Target, a chorismate mutase from Chloroflexota: MSQIACRGIRGATTSDNNDRESIIDATKKLLESIVNENDLNVDDIAAAFFTTTKDLNAEYPAVAARRSLGWTEVALFNTHEMEVPNDISRCIRVLLLVNTNKKQSEINNIYLKDAINLRNRGSDIN

Starting binder, a helical minibinder of 73 residues: SLSWKEIMQQKLDANPEMLGILEGYRGFLQKYRGDKDYAAKVKAEAKVVRKKLRAAGASPSDALDMVLYYESQ

This is the structural model for those sequences.
Amino acid sequence: MSQIACRGIRGATTSDNNDRESIIDATKKLLESIVNENDLNVDDIAAAFFTTTKDLNAEYPAVAARRSLGWTEVALFNTHEMEVPNDISRCIRVLLLVNTNKKQSEINNIYLKDAINLRNRGSDIN
Amino acid sequence: SLSWKEIMQQKLDANPEMLGILEGYRGFLQKYRGDKDYAAKVKAEAKVVRKKLRAAGASPSDALDMVLYYESQ
Repeated sequence: MSQIACRGIRGATTSDNNDRESIIDATKKLLESIVNENDLNVDDIAAAFFTTTKDLNAEYPAVAARRSLGWTEVALFNTHEMEVPNDISRCIRVLLLVNTNKKQSEINNIYLKDAINLRNRGSDIN
Repeated sequence: SLSWKEIMQQKLDANPEMLGILEGYRGFLQKYRGDKDYAAKVKAEAKVVRKKLRAAGASPSDALDMVLYYESQ
């Protein structure tokens, strides 16, 4: 019988434009994919930490979670990402902390659009 | 480095079954453009298309990105 543990789930995508609608749409699609691919119950999500690159400042990604997806009980946090040279433009990143009986090896991290290059960053095992 | 759209195109060029599925989806988008319920029709069809892509071997993320790629054209 698997025990409940706190697991981290990573996700990233890019927004087509720096405007409210684009940021909300990209974030919504990312969060929906994370929920679907990990079979999450929103009530088991403790927190969501969002970052954006500085070229995305038209809206908080957390608005997609709170208003579009109804995550009214999840702790939501927004910040800008560290400025690292040659980083991905218009990038939205998220870290979810979830309570689950899944092992970390069973977690599916989700990388969409130009964030696909983050899936294997620092590793060329494949 | 390649953009995500170029990556999706390369994967489709290497997989005729997936390419065929998405060319069918392109035809669907063109056929129903302007329909009163276009957004709802696209949402429903996109789910069908992603399921076909996954059955043909696409990862869930790739299936979603391939659909988004064709919707952006």

The site centres on a target strand, Ile110, Tyr111 and Leu112, flanked by loop residues Asn108, Asn109 and Lys113. Target helices add Glu32, Ser33, Glu37, Asp114, Ile116, Asn117 and Arg119, and the chain ends with Ile125 and Asn126. The binder faces this surface mainly with helices 1 and 4.

All structures and binding outcomes here are computer predictions, not measurements. Each variant is compared with the parent, the best design up to that point.

## Variant 1: Pro60→Tyr/Asp65→Tyr

Both swaps sit in binder helix 4. Pro60 rests against target Glu37, while Asp65 contacts target Leu112 and hydrogen-bonds to the backbone of target Lys113. The pair is predicted to weaken binding. No reliable pose emerges, perhaps because two large rings are hard to accommodate here.

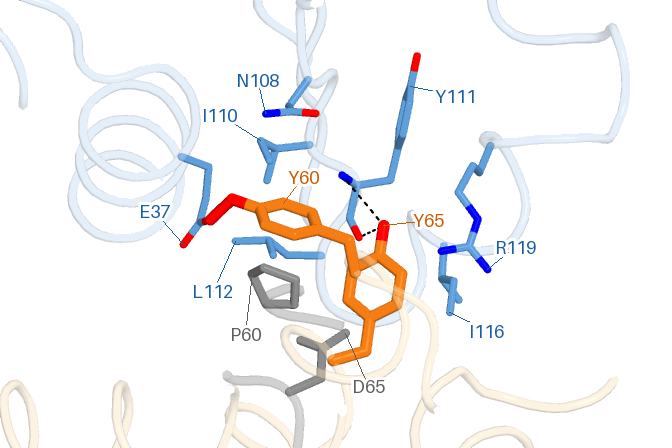
Pro60→Tyr/Asp65→Tyr near target Glu37 and Leu112, with old side chains gray, new ones orange and target residues blue. In every panel, a dashed line is a polar contact in that particular model; the text counts only contacts that most of the models share.

## Variant 2: Ile7→Ala/Pro60→Ala/Asp65→Ser

The same two positions take small residues, as does binder Ile7, which meets target Ile116 from helix 1. Predicted binding weakens, and the binder's placement is uncertain. Smaller side chains may give up too much contact.

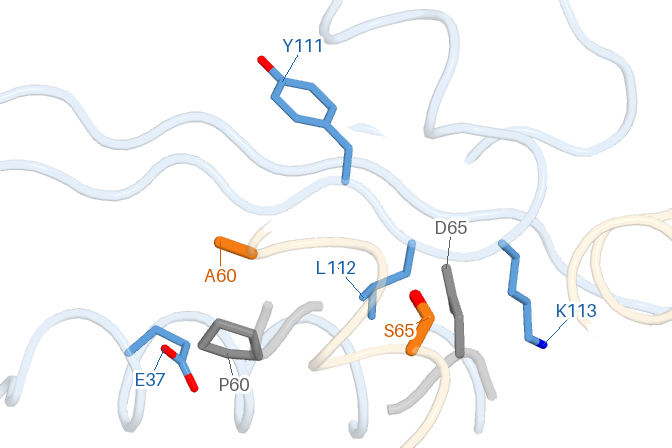
Pro60→Ala/Asp65→Ser with target Glu37, Leu112 and Lys113.

## Variant 3: Asp62→Leu/Asp65→Glu/Leu68→Gln

Along binder helix 4, Asp62 grazes target Ile116, Asp65 bonds to the target backbone, and Leu68 lies against target Lys29. These swaps are expected to weaken binding. The complex is poorly defined, so the cause is unclear, but keeping the charge at position 65 is not enough in this combination.

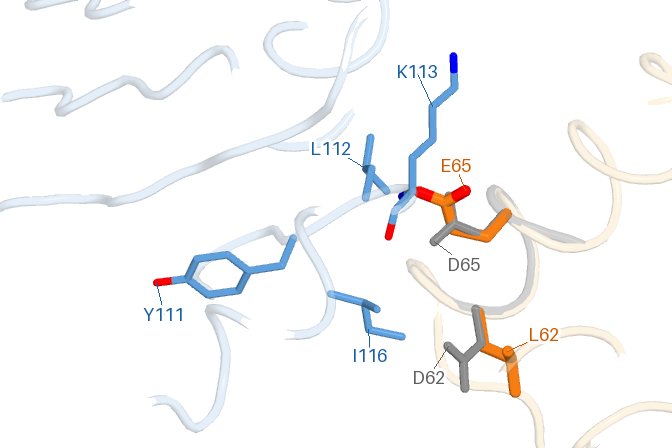
Asp62→Leu/Asp65→Glu overlaid on the parent's pose, beside target Leu112, Lys113 and Ile116.

## Variant 4: Leu64→Asn/Asp65→Pro

Binder Leu64 and Asp65 both lean on target Leu112. Computed binding is weaker, with no dependable pose. Proline can distort a helix and asparagine offers little nonpolar surface, so either could contribute.

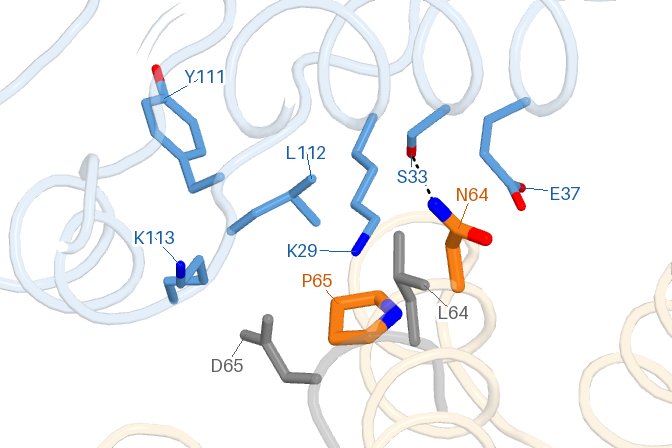
Leu64→Asn/Asp65→Pro with target Ser33, Glu37 and Leu112.

## Variant 5: Trp4→Lys/Lys11→Glu/Asp65→Ala

In binder helix 1, Trp4 lies against target Lys113 and Asp114, its backbone hydrogen-bonding to the latter, and Lys11 sits near the like charge of target Arg119. Binder Asp65 contacts target Leu112 and Lys113. The prediction is weaker binding and an unsettled pose. Any relief of charge repulsion may be outweighed by losing the ring and the aspartate.

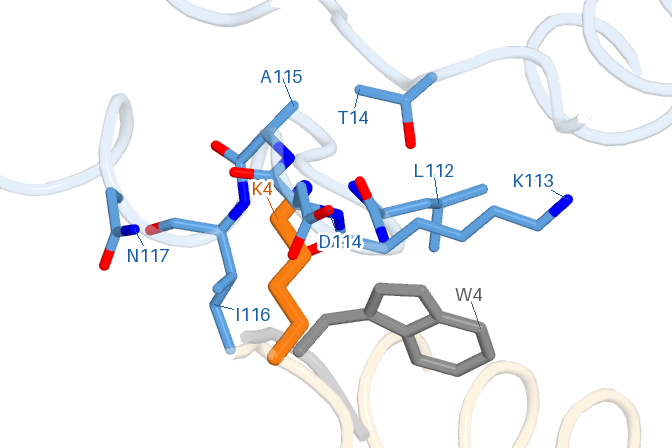
Trp4→Lys superposed on the parent's pose, by target Lys113 and Asp114.

## Variant 6: Trp4→Lys/Asp65→Leu

Binder Trp4, on target Lys113 and Asp114, again becomes lysine, while the backbone-bonding Asp65 becomes nonpolar. This is predicted to weaken binding. The binder cannot be placed reliably; plausibly, lysine suits target Lys113 poorly, and leucine's side chain cannot supply the hydrogen bond.

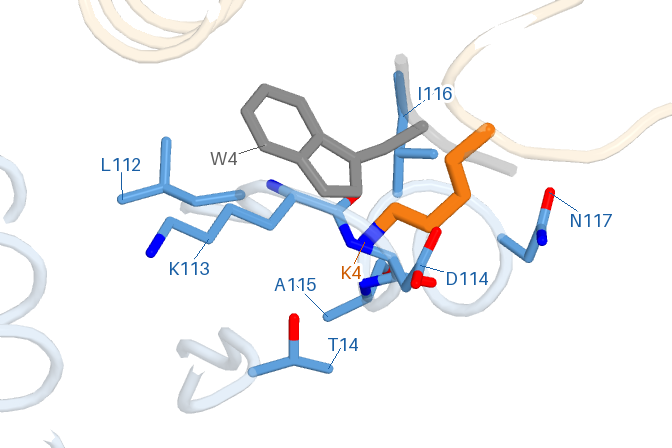
Trp4→Lys laid onto the parent's pose, with target Lys113, Asp114 and Ile116.

## Variant 7: Ser61→Tyr/Leu64→Tyr

In binder helix 4, Ser61 only brushes target Ile110, Tyr111 and Leu112, and Leu64 contacts the last of these. Modelled binding weakens, leaving no clear pose. Two tyrosines may be too bulky to fit between helix and strand.

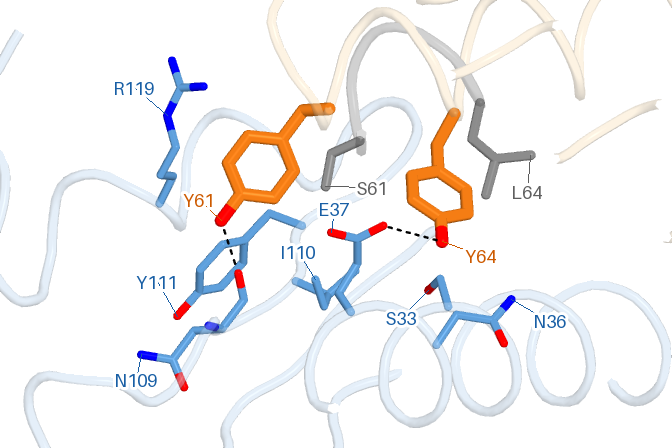
Ser61→Tyr/Leu64→Tyr among target Glu37, Ile110 and Tyr111.

## Variant 8: Ser61→Asn/Asp65→Asn

Binder Ser61 scarcely reaches the target strand, and Asp65 hydrogen-bonds to the backbone of target Lys113. The two swaps are predicted to strengthen binding greatly, and this variant becomes the parent.

Asn61 bonds to the backbone of target Asn109 and Tyr111. Asn65 bonds to that of target Tyr111 and Lys113 and still touches target Leu112. Binder Leu64 gains target Ser33, Glu37 and Ile110, while binder Pro60 and Leu68 ease off target Glu37 and Lys29, respectively.

An amide both donates and accepts hydrogen bonds, whereas aspartate only accepts and serine is short. Two amides a helical turn apart probably match the strand's exposed NH and carbonyl groups, though neither swap is tested alone.

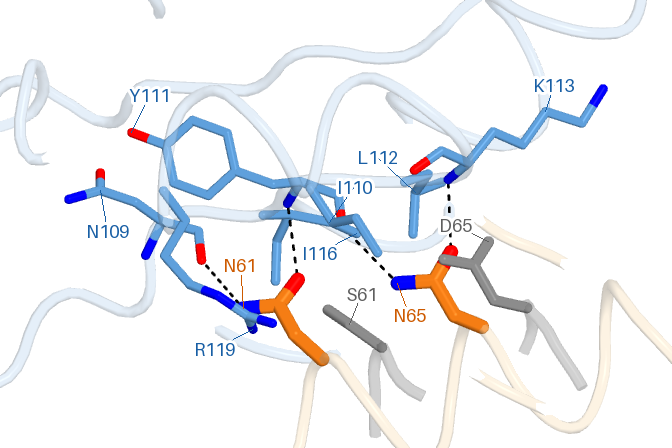
Ser61→Asn/Asp65→Asn along target Asn109 to Lys113.

## Variant 9: Arg54→Lys/Asn65→Thr

Arg54, in binder helix 3, forms a salt bridge with target Glu37, and Asn65 bonds to target Tyr111 and Lys113. Predicted binding weakens sharply, and the pose becomes unreliable. Lysine keeps the charge, so suspicion falls on threonine, which lacks asparagine's reach and amide.

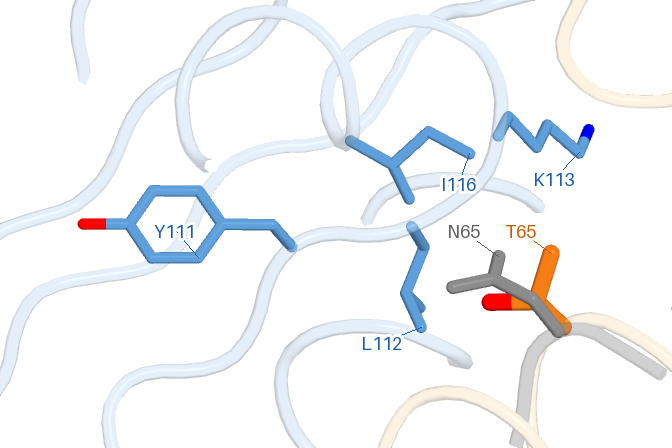
Asn65→Thr beside target Tyr111, Leu112 and Lys113.

## Variant 10: Trp4→Lys/Asn65→Met

Binder Trp4 covers target Lys113 and Asp114, while Asn65 pairs with the target backbone. Much weaker binding is expected, with no well-defined complex. Methionine cannot reproduce the amide's bonds, and losing the ring may add to the cost.

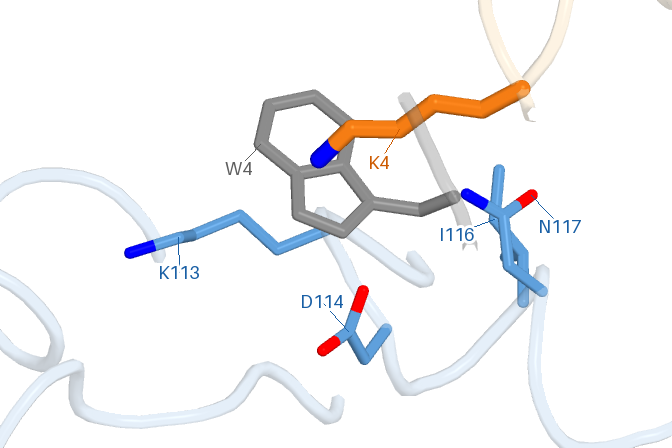
Trp4→Lys near target Lys113, Asp114 and Asn117.

## Variant 11: Ser3→Gln/Asp62→Lys/Leu68→Arg

In this parent, loop residue Ser3 skims target Asp114, Asp62 makes a salt bridge with target Arg119, and Leu68 rests on target Leu112. The swaps are predicted to weaken binding severely. No trustworthy pose remains. Likely liabilities are a positive charge facing the target arginine and another in place of a nonpolar contact.

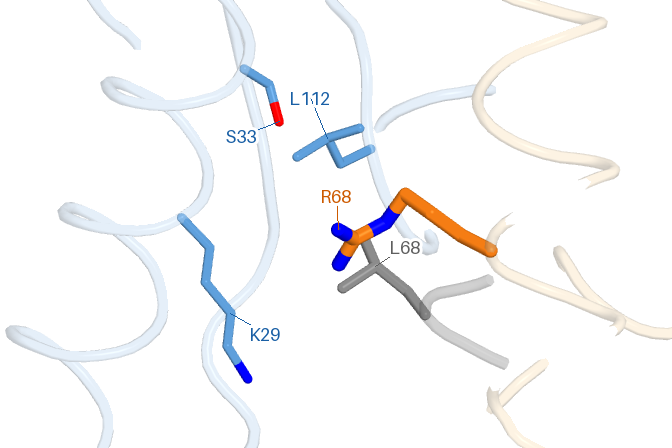
Leu68→Arg with target Lys29, Ser33 and Leu112.

## Variant 12: Trp4→Tyr/Lys43→His

Binder Trp4 sits on target Lys113 and Asp114, and Lys43, in helix 3, just reaches target Glu32. Predicted binding is essentially unchanged, so the parent stays.

Tyr4 keeps tryptophan's contacts, suggesting that another aromatic ring can serve, while His43 has no lasting partner. The backbone of binder Leu2 bonds to target Asn117 and Asn61 gains target Ile110, but Ile7 loses target Ile116.

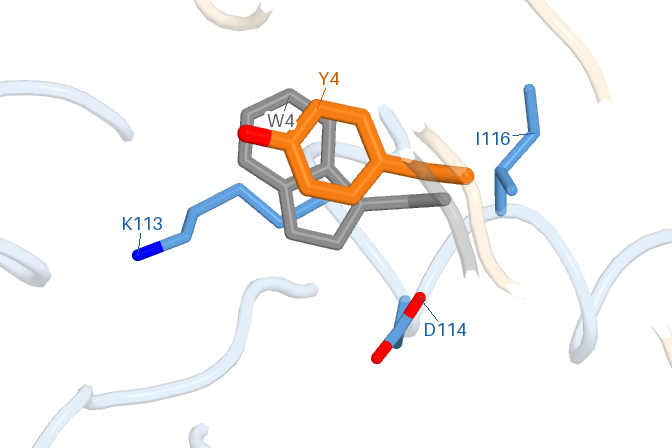
Trp4→Tyr with target Lys113, Asp114 and Ile116.

## Variant 13: Met8→Ala/Arg54→Lys/Pro60→Ile

Met8, in binder helix 1, grazes target Ile116. Arg54 pairs with target Glu37, which Pro60 now touches only lightly. Together the swaps are predicted to strengthen binding, and all three pass into the new parent.

Ile60 nestles against target Glu37 and Asn108, Lys54 keeps the salt bridge, and Ala8 makes no consistent contact. Binder Asn61 adds packing with target Ile110 and Tyr111, while Ile7 loses target Ile116 and Leu64 loses target Glu37. Isoleucine's larger surface is a plausible source of the gain, but its share cannot be separated.

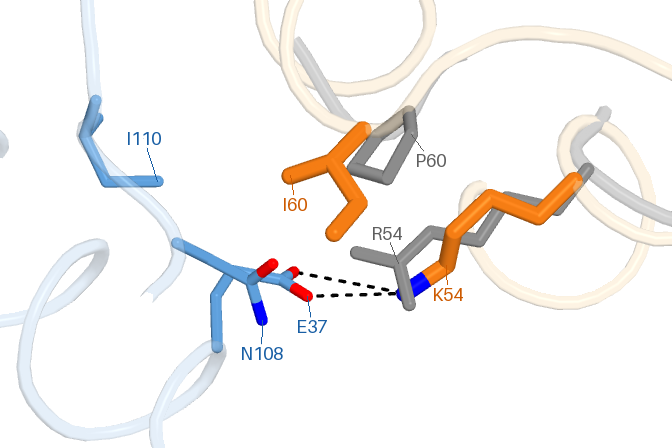
Arg54→Lys/Pro60→Ile by target Glu37, Asn108 and Ile110.

## Variant 14: Lys11→Tyr/Asn65→Lys

Binder Lys11 has no stable target contact, whereas Asn65 bonds to target Tyr111 and Lys113. Computed binding is far weaker and the placement doubtful. Loss of the amide is the likelier cause, since lysine's side chain is longer and cannot accept a hydrogen bond.

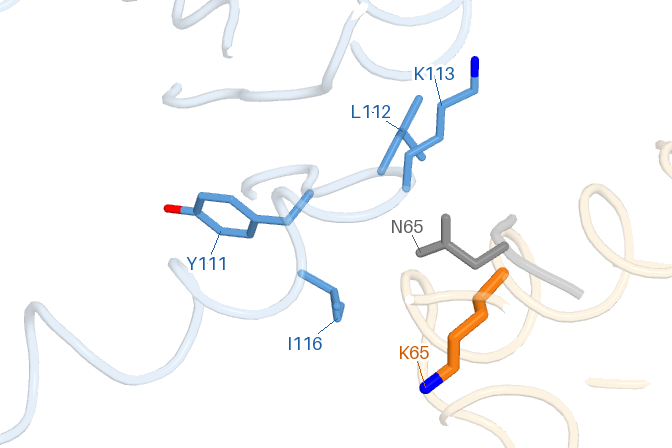
Asn65→Lys near target Tyr111, Leu112 and Lys113.

## Variant 15: Lys11→Glu/Leu64→Ala

Binder Lys11 lacks a regular partner, while Leu64 fits against target Ser33, Ile110 and Leu112. The pair is expected to weaken binding. Glu11 finds no partner either, Ala64 only brushes target Leu112, and Asn65 loses its bond to target Tyr111. Leucine's bulk may help seat the neighbouring amide.

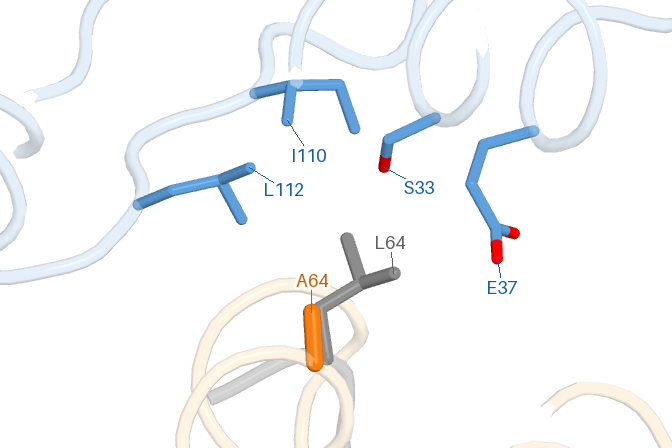
Leu64→Ala among target Ser33, Glu37, Ile110 and Leu112.

## Variant 16: Ile60→Val/Asn61→Met

Binder Ile60 contacts target Glu37 and Asn108, and Asn61 bonds to the backbone of target Asn109 and Tyr111. Predicted binding weakens. Val60 retains only target Glu37, and Met61 touches target Ile110, Tyr111 and Arg119 without the hydrogen bonds. Packing apparently does not make up for what the two swaps remove.

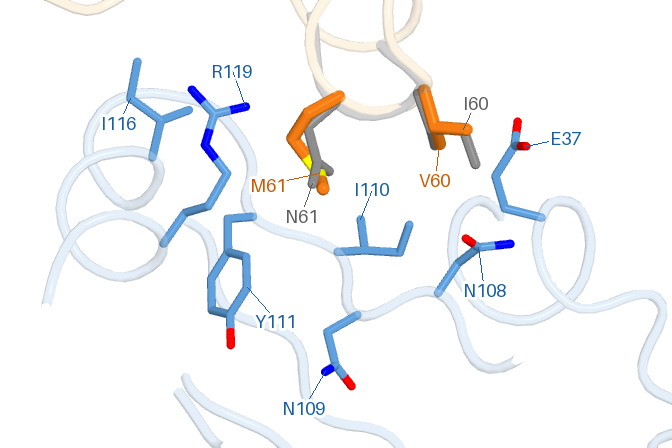
Ile60→Val/Asn61→Met with target Glu37, Asn108, Tyr111 and Arg119.

## Variant 17: Lys11→Asn/Asp62→Glu/Leu64→Met

Neither Lys11 nor Asp62 holds a steady contact in this parent, while Leu64 meets target Ser33, Ile110 and Leu112. The swaps are predicted to weaken binding greatly. Yet Met64 keeps those partners and adds target Glu37, Glu62 grazes target Arg119, Asn11 stays unengaged, and Asn61 gains target Ile116. The contacts do not explain the loss.

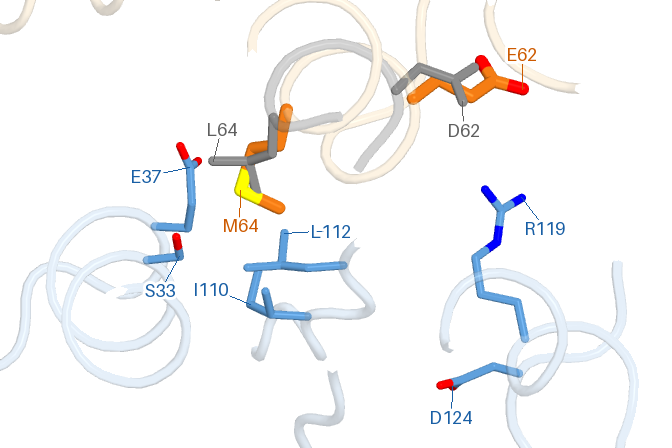
Asp62→Glu/Leu64→Met near target Glu37, Leu112 and Arg119.

## Variant 18: Lys54→Arg/Ser59→Tyr

Binder Lys54 forms the salt bridge with target Glu37, and Ser59, in the loop before helix 4, has no persistent contact. Predicted binding strengthens, and both swaps are kept.

Tyr59 lies against target Asn126. Binder Ile60 and Asn61 each make a backbone-to-backbone hydrogen bond with that residue, and Asn61 also packs against it. Arg54 only just touches target Glu37, and Leu64 loses target Ser33. Engaging the target's chain end probably accounts for the gain, though the swaps are not tested separately.

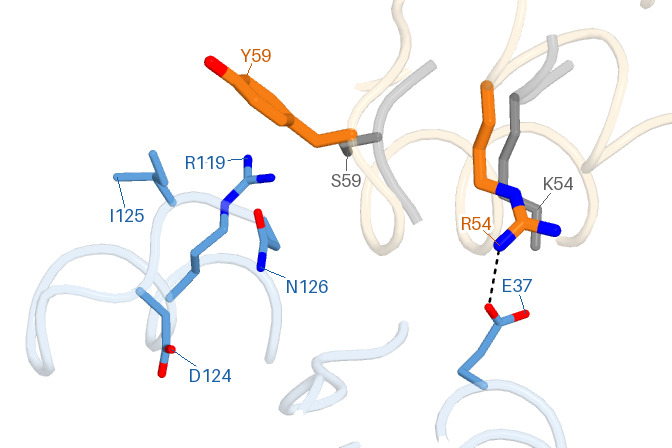
Lys54→Arg/Ser59→Tyr with target Glu37, Ile125 and Asn126.

## The best design

Variant 18 ranks highest overall: SLSWKEIAQQKLDANPEMLGILEGYRGFLQKYRGDKDYAAKVKAEAKVVRKKLRAAGAYINDALNMVLYYESQ

It differs from the start by Met8→Ala/Ser59→Tyr/Pro60→Ile/Ser61→Asn/Asp65→Asn, with position 54 back at arginine. It is predicted to bind far more strongly than the start, and its interface is modelled with confidence.

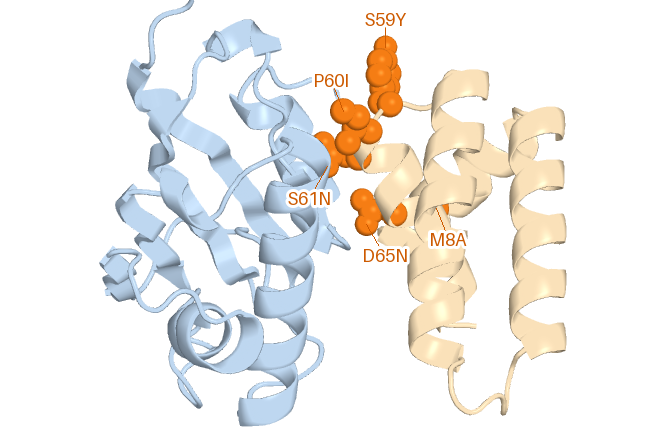
The final complex, with the target pale blue, the binder pale orange and side chains that differ from the start as orange spheres.

## What this target wants

The predictions favor a helix that presents asparagines at binder positions 61 and 65 to the backbone of target Asn109, Tyr111 and Lys113. Every variant that removes either amide has weaker predicted binding, although each also carries another swap.

Around this polar core they favor nonpolar binder side chains: isoleucine at 60 against target Glu37 and Asn108, leucine at 64 against target Ile110 and Leu112, and leucine at 68 against target Leu112. Aromatic rings suit the edges, with tryptophan or tyrosine at 4 on target Lys113 and Asp114, and tyrosine at 59 on target Asn126. That last contact deserves caution, since chain ends are often mobile. The best design also pairs its Asp62 with target Arg119 and its Arg50 with target Glu37. Its Lys11 remains near the like charge of target Arg119, but no variant replacing it comes out ahead.

The predictions disfavor combinations that put lysine at binder position 4, positive charges at 62 and 68, or bulky residues at 61 or 65, and those that replace Leu64. Even conservative-looking swaps that add contacts can greatly weaken predicted binding.